Design review of a minibinder against a cyanobacterial putative restriction endonuclease

The starting design was a 77-residue minibinder that laid one strand alongside a strand of its target and rested a long helix on the neighbouring, largely hydrophobic surface. The target was a putative restriction endonuclease domain-containing protein from Cyanophyceae, possibly a single domain of it. All structures and binding effects described here were computed, not measured.

Target sequence: MTVTTAKWTLEDYHRMIEVGLLYGRQVELLNGEVVEMPPEGPLHAQLSTDAADYLRSLLGEKALVRDAKPITIPETSSEPEPDLAIVQPLRQVYRTRHPYPENVFWVIEEGEH

Starting design: MIRIYLFPNLGKYKDPQIDAAKEFVQPILEALEEKVKEFFEKLLEENGLDDEVYVFDVDENGDISPDEELKEKFKKR

Predicted starting complex, target first:
Amino acid sequence: MTVTTAKWTLEDYHRMIEVGLLYGRQVELLNGEVVEMPPEGPLHAQLSTDAADYLRSLLGEKALVRDAKPITIPETSSEPEPDLAIVQPLRQVYRTRHPYPENVFWVIEEGEH
Amino acid sequence: MIRIYLFPNLGKYKDPQIDAAKEFVQPILEALEEKVKEFFEKLLEENGLDDEVYVFDVDENGDISPDEELKEKFKKR
């Protein structure tokens, strides 16, 4: 007998967030699955901060550096939180939705076991 | 390991504002690619981390080169 997990849509996931169901949990949605992220250690946190500072100084207003913020991938029912996402600087758009892959220039992931 | 994923400026969107913005910025970012890679290499070295920086291209279909194994991980995120 094989046990399968429930698959959640992006709409399901956003509703969970909206009603506070996931409050206090560090999660992301990957291929329809809600997965927990491990706590961030101080070295990883500081290296990500230093990298974000560097990229912001390098790119100015040409691109927006989003630090540990989601991107939304509708095609795979995913909303990961990469360490850094360098995206189009559409600040008003991102008040109502996260960047889509079409808005992204670079994604940078640091550290993996 | 630091993974840098480069997204193409080949829009599936028909929104001219989005296309134009990527068209202007993408070549600038491509010109800075080596500098950014060197920054991360130095950052790792300065903190005693003996790890590597990999740069991957993501094509218009979401396929990642040069490593097929990492392609699946990226698609899930």
């Amino acid at each position: 007998m094989t046990v399968t997990t429930a698959k959640w849509t992006l709409e399901d996931y956003h509703r969970m967030i909206e009603v506070g169901l996931l409050y206090g949990r560090q999660v992301e949605l990957l291929n329809g699955e809600v997965v927990e992220m491990p706590p961030e250690g101080p070295l990883h946190a500081q290296l990500s901060t230093d990298a974000a500072d560097y990229l912001r100084s390098l790119l100015g207003e040409k691109a927006l550096v989003r630090d540990a913020k989601p991107i939304t991938i509708p095609e795979t029912s995913s909303e990961p939180e990469p360490d850094l996402a360098i995206v189009q600087p559409l600040r008003q758009v991102y008040r109502t939705r996260h960047p889509y892959p079409e808005n992204v220039f670079w994604v940078i992931e640091e550290g993996e076991h | 390991m630091i993974r840098i994923y480069l997204f193409p400026n080949l829009g599936k969107y028909k929104d001219p504002q989005i296309d134009a913005a990527k068209e202007f910025v993408q070549p600038i970012l491509e010109a800075l690619e080596e500098k950014v890679k060197e920054f991360f290499e130095k950052l790792l070295e300065e903190n005693g981390l003996d790890d590597e920086v990999y740069v991957f291209d993501v094509d218009e279909n979401g396929d990642i080169s040069p490593d097929e194994e990492l392609k699946e991980k990226f698609k899930k995120r």

Binder Met1, Arg3, Tyr5 and Phe7 formed a ladder of backbone hydrogen bonds with target Gly111, Glu109, Val107 and Phe105. The binder's long helix ran past target Phe105 and Trp106 toward Tyr54 and Leu47. Each design was made from, and compared with, the best one so far, called the template. Replacements always refer to the binder.

V25I/K75L was predicted to destabilize the complex. The larger Ile25 met the same target residues as valine, Lys62 and Phe105, while Leu75 only grazed target Ser78. Some packing appeared elsewhere, but binder Leu29 lost target Leu59, which may have outweighed it.

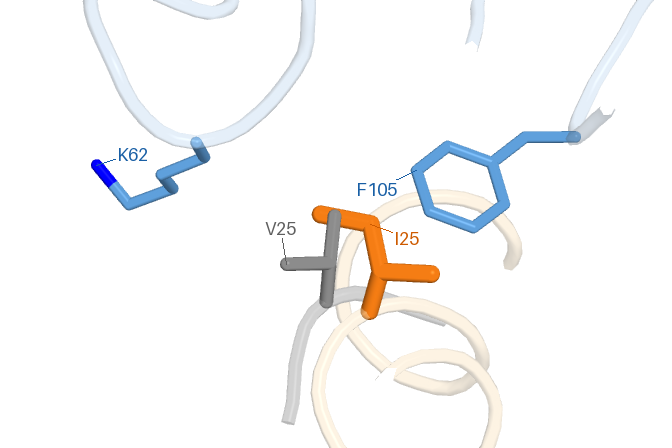
V25I beside target Lys62 and Phe105, with the old side chain gray, the new one orange and target residues blue. Only one of the repeated predictions is pictured each time, with dashes for its possible hydrogen bonds; the discussion ignores those that don't recur across predictions.

With R3P/K22R, predicted binding was much weaker, and the binder could not be placed reliably. Binder Arg3 had bonded to the backbone of target Glu109, and binder Lys22 to that of target Val104. Proline lacks an amide hydrogen and fits poorly in strands, so disrupted pairing was a likely cause.

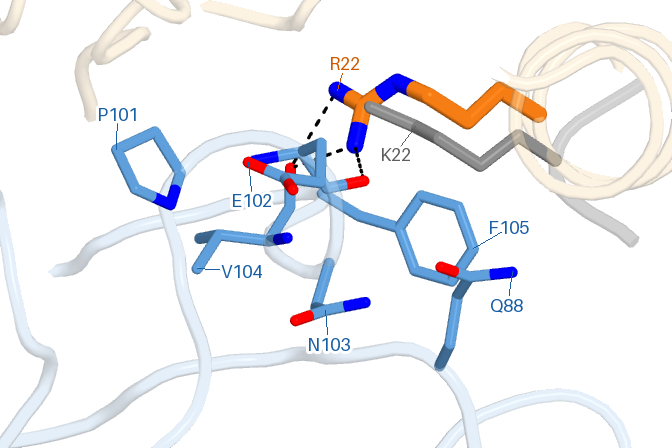
K22R near target Glu102, Val104 and Phe105.

A21S/V36F was predicted to be very harmful, and gave no dependable model of the complex. Binder Ala21 had been peripheral, but Val36 had nestled against target Leu55 and Trp106, where a phenyl ring may have been too bulky.

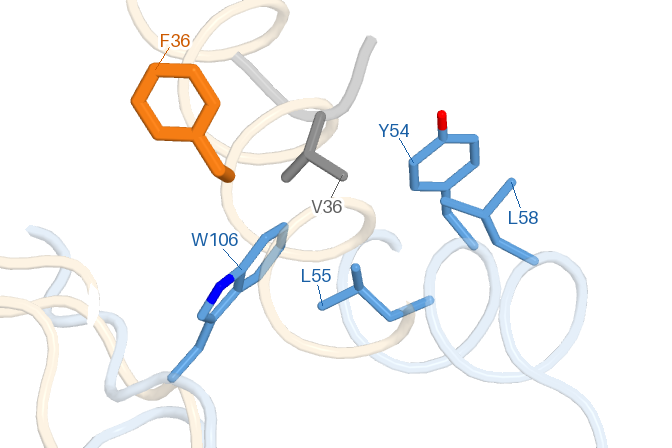
V36F laid onto the template's pose, near target Leu55 and Trp106.

F7H/K35D was predicted to destabilize the complex greatly. His7 kept the backbone bond to target Phe105 and touched target Pro101 and Val104, but lost phenylalanine's packing against Phe105 and Val107. A smaller, polar ring probably suited this hydrophobic patch less well. Binder position 35 only brushed target Tyr54, before and after.

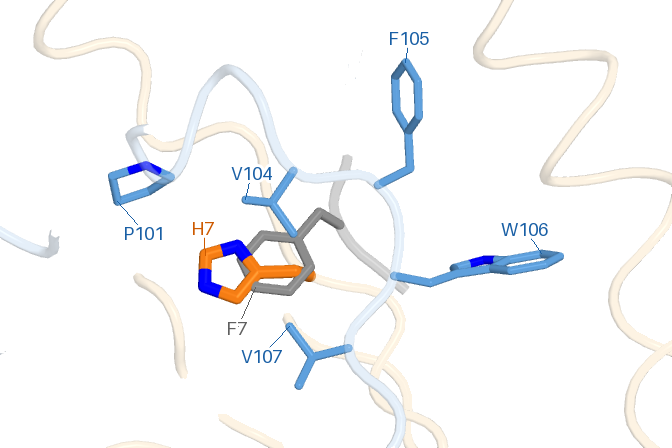
F7H among target Pro101, Val104, Phe105 and Val107.

Predicted binding was stronger with K22R/E72L, which became the template. Arg22 retained lysine's contacts with target Val104 and Phe105 and added a hydrogen bond to the backbone of target Glu102, as arginine's broad tip can bridge carbonyls. Position 72 made no lasting target contact, so Arg22 seemed the likelier contributor, though it was not tested alone and the binder also shifted. The result cast further suspicion on proline in R3P/K22R.

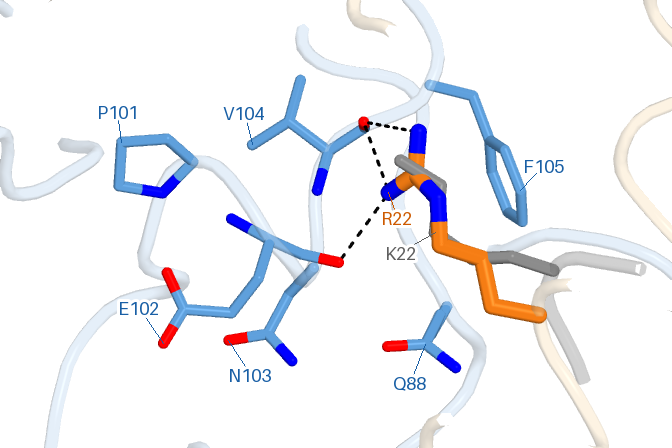
K22R beside target Glu102, Val104 and Phe105.

F7L/F39L was predicted to be very harmful, leaving the binding mode uncertain. In the template, binder Phe7 covered target Pro101 and Val104 through Val107, while binder Phe39 lay against target Ala51 and Tyr54. Leucine preserved hydrophobicity, suggesting that ring size or shape mattered at one or both sites.

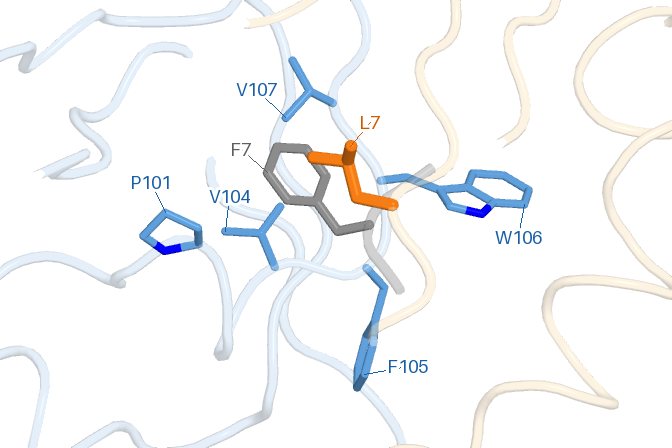
F7L beside target Pro101 and Val104 through Val107.

V25Y/K35Y made predicted binding much weaker. Tyr25 reached no partners beyond valine's, target Lys62 and Phe105, and may have crowded them. Tyr35 gave up lysine's packing against target Leu58 for a glancing contact with Tyr54.

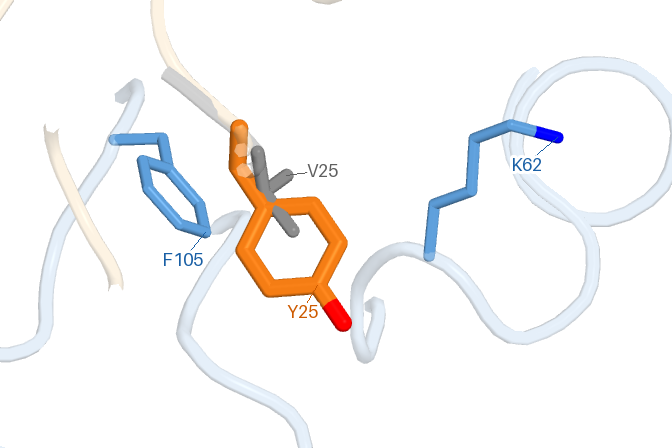
V25Y beside target Lys62 and Phe105.

I4A/I28P was predicted to destabilize the complex severely, and no reliable arrangement emerged. Binder Ile4 had leaned on target Ile108, and binder Ile28 on target Lys62. Alanine would remove packing from the strand and proline could kink the long helix, so either might have been responsible.

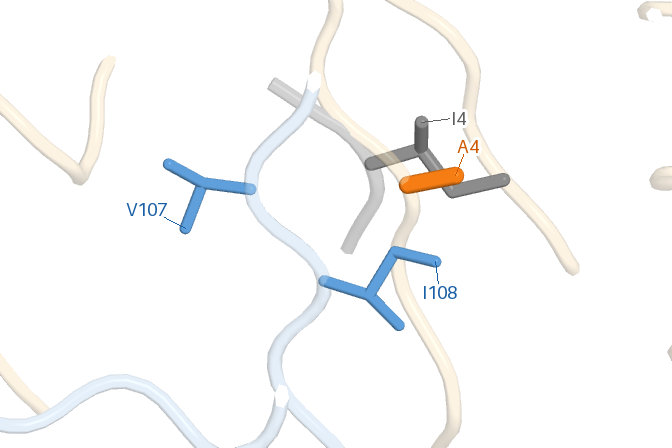
I4A near target Val107 and Ile108.

For Y13E/V36R, predicted binding was far weaker, with no trustworthy placement. Glu13 put a negative charge where tyrosine had touched target Glu102, and Arg36 put a long, charged chain where valine had met target Leu55 and Trp106. Repulsion and charge burial were both plausible costs.

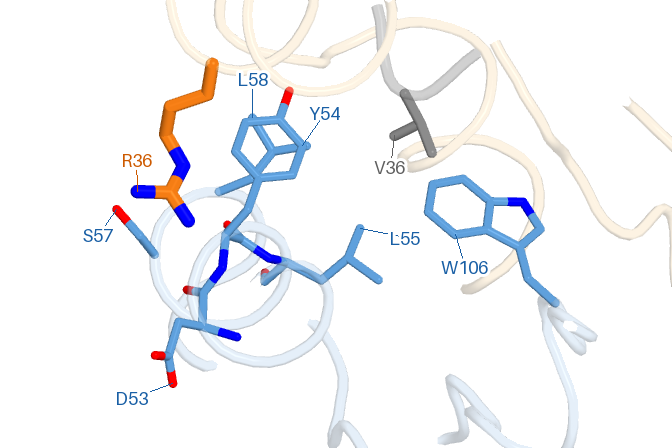
V36R laid onto the template's pose, near target Tyr54, Leu55, Leu58 and Trp106.

L29W/L43V was predicted to be very harmful. Trp29 kept leucine's contacts with target Leu59, Phe105 and Trp106 and added Ile86, while the shorter Val43 still reached target Leu47. The contacts alone did not explain the result, although the binder shifted, perhaps to accommodate the indole.

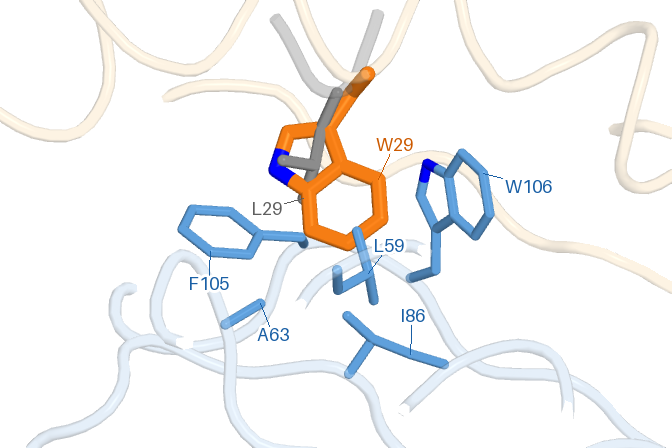
L29W among target Leu59, Ile86, Phe105 and Trp106.

I28V/K75L weakened predicted binding. Val28 still met target Lys62, Leu75 found target Ile73 where lysine had no regular partner, and binder Lys73 gained a salt bridge to target Glu28. These apparent gains left the decline unexplained.

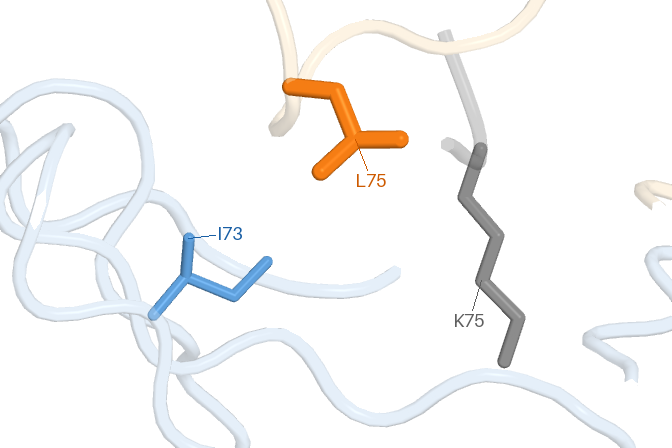
K75L beside target Ile73, with the old binder laid onto the new pose.

A large destabilization was predicted for L29Y/R77L, whose position on the target was unresolved. Binder Arg77 had no persistent contact in the template, which pointed toward position 29. There, tyrosine would bring extra bulk and a hydroxyl among target Leu59, Phe105 and Trp106.

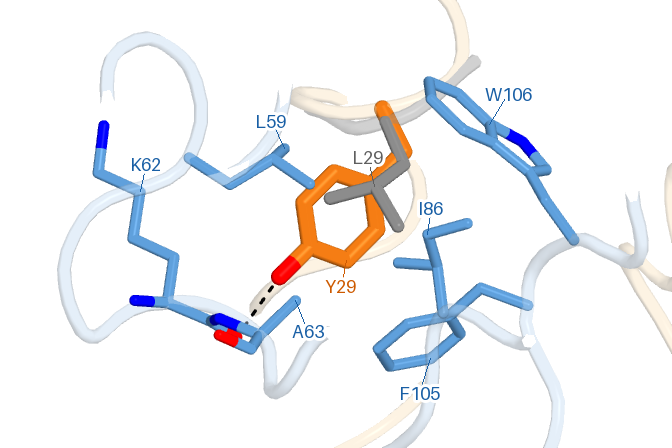
L29Y near target Leu59, Phe105 and Trp106.

F7P/F39Y was predicted to be very harmful. Pro7 lost the backbone bond to target Phe105 and nearly all of phenylalanine's packing, whereas Tyr39 stayed against target Ala51 and Tyr54. The damage therefore seemed to lie at the end of the binder strand.

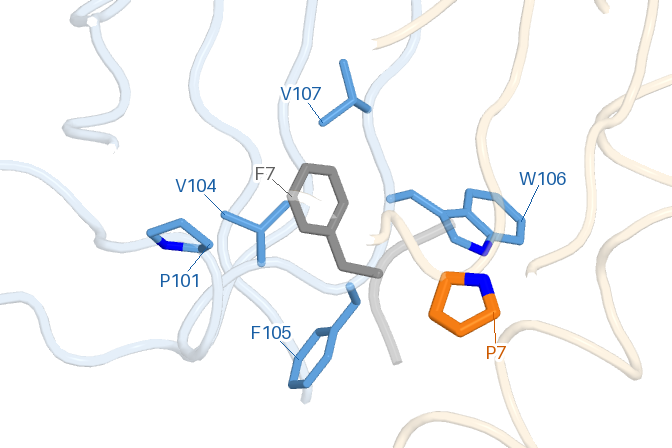
F7P beside target Pro101 and Val104 through Val107.

Predicted binding was much weaker with F7L/F39I, and no convincing complex formed in the model. As in F7L/F39L, the rings facing target Phe105 and Tyr54 were both removed, and smaller aliphatic chains apparently could not stand in for the pair.

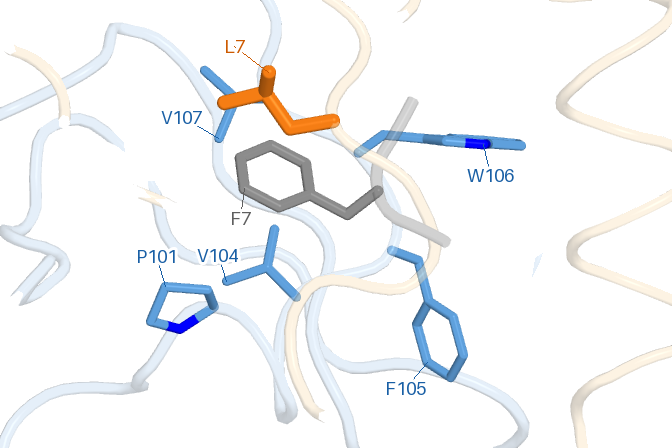
F7L laid onto the template's pose, near target Pro101 and Val104 through Val107.

L43W/K73D was predicted to destabilize the complex sharply, leaving its geometry in doubt. Tryptophan may have been too large where binder Leu43 had met target Leu47. Asp73 also reversed a charge that had lain just within reach of target Glu109, possibly adding repulsion.

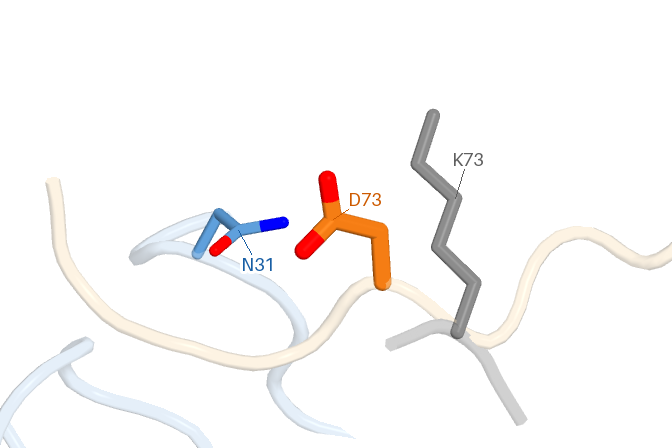
K73D laid onto the template's pose, near target Asn31.

L6E/F39Y was predicted to be helpful and became the template. Tyr39 preserved the ring's packing against target Ala51 and Tyr54 and added a hydrogen bond to the backbone of target Asp50, presumably through its hydroxyl. Glu6 lay against target Trp106 as leucine had, and binder Asn47 gained contact with target Leu47. The new bond was a plausible benefit, though neither replacement was isolated, and F7P/F39Y now looked still more like a proline problem.

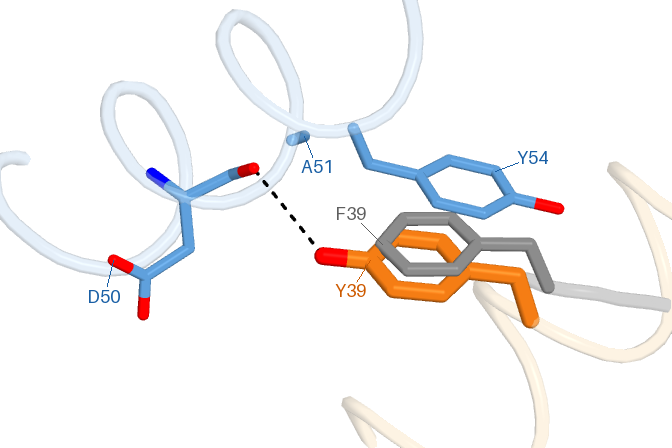
F39Y beside target Asp50, Ala51 and Tyr54.

With I18L/I28Y, predicted binding was far weaker. Leu18 exchanged packing against target Glu102 for faint contacts nearby. Tyr28 kept target Lys62, reached Leu59 and bonded to the backbone of Leu58, but the binder shifted. Its Tyr39 lost the bond to target Asp50, and its Ala21 and Asn47 lost packing, so a local gain seemed to cost contacts along the helix.

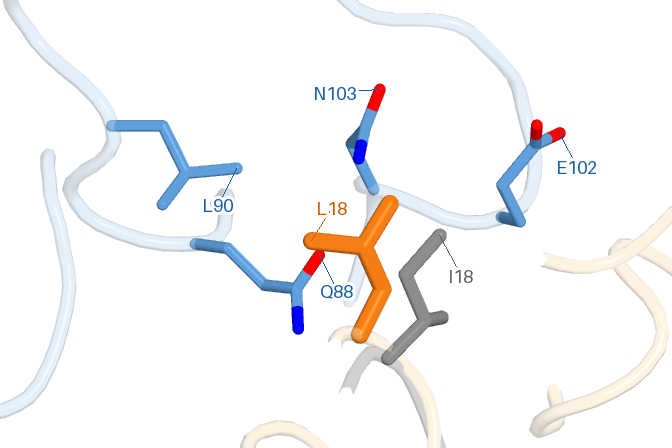
I18L near target Gln88, Leu90, Glu102 and Asn103.

The best design overall carried L6E/K22R/F39Y/E72L. Its predicted binding was much stronger than that of the starting design, and its interface was modelled with confidence.

Final design: MIRIYEFPNLGKYKDPQIDAAREFVQPILEALEEKVKEYFEKLLEENGLDDEVYVFDVDENGDISPDEELKLKFKKR

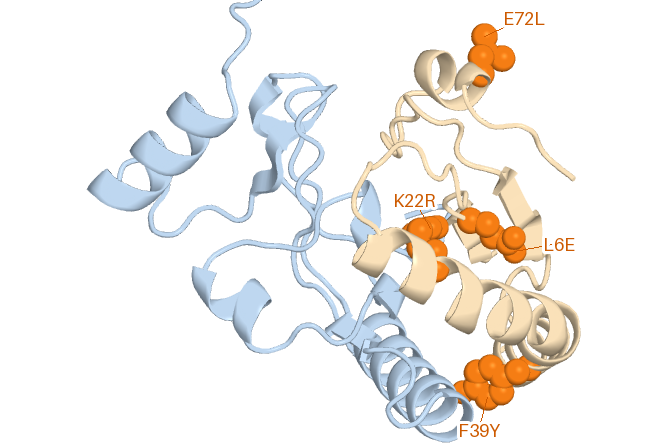
The final complex, with the target pale blue, the binder pale orange and the side chains of L6E/K22R/F39Y/E72L as orange spheres.

The predictions favored a binder whose residues 1 to 7 paired with the target backbone from Gly111 to Phe105, ending in a phenylalanine on the hydrophobic patch around target Val104 and Val107. Along the binder helix they favored moderately sized aliphatic side chains: Val25, Ile28, Leu29, Val36 and Leu43. They also favored side chains that both packed and donated hydrogen bonds to the target backbone, namely Arg22 toward target Glu102 and Val104, and Tyr39 toward target Asp50. These arrived alongside Leu72 and Glu6, and because all replacements came in pairs, each single-position preference remained an inference.

The predictions argued against designs with proline in the binder's pairing segment or long helix, without the phenyl ring at position 7, with aromatic bulk at 25, 28, 29, 36 or 43, or with a charge at 36. Extra contacts alone were no assurance of stronger predicted binding.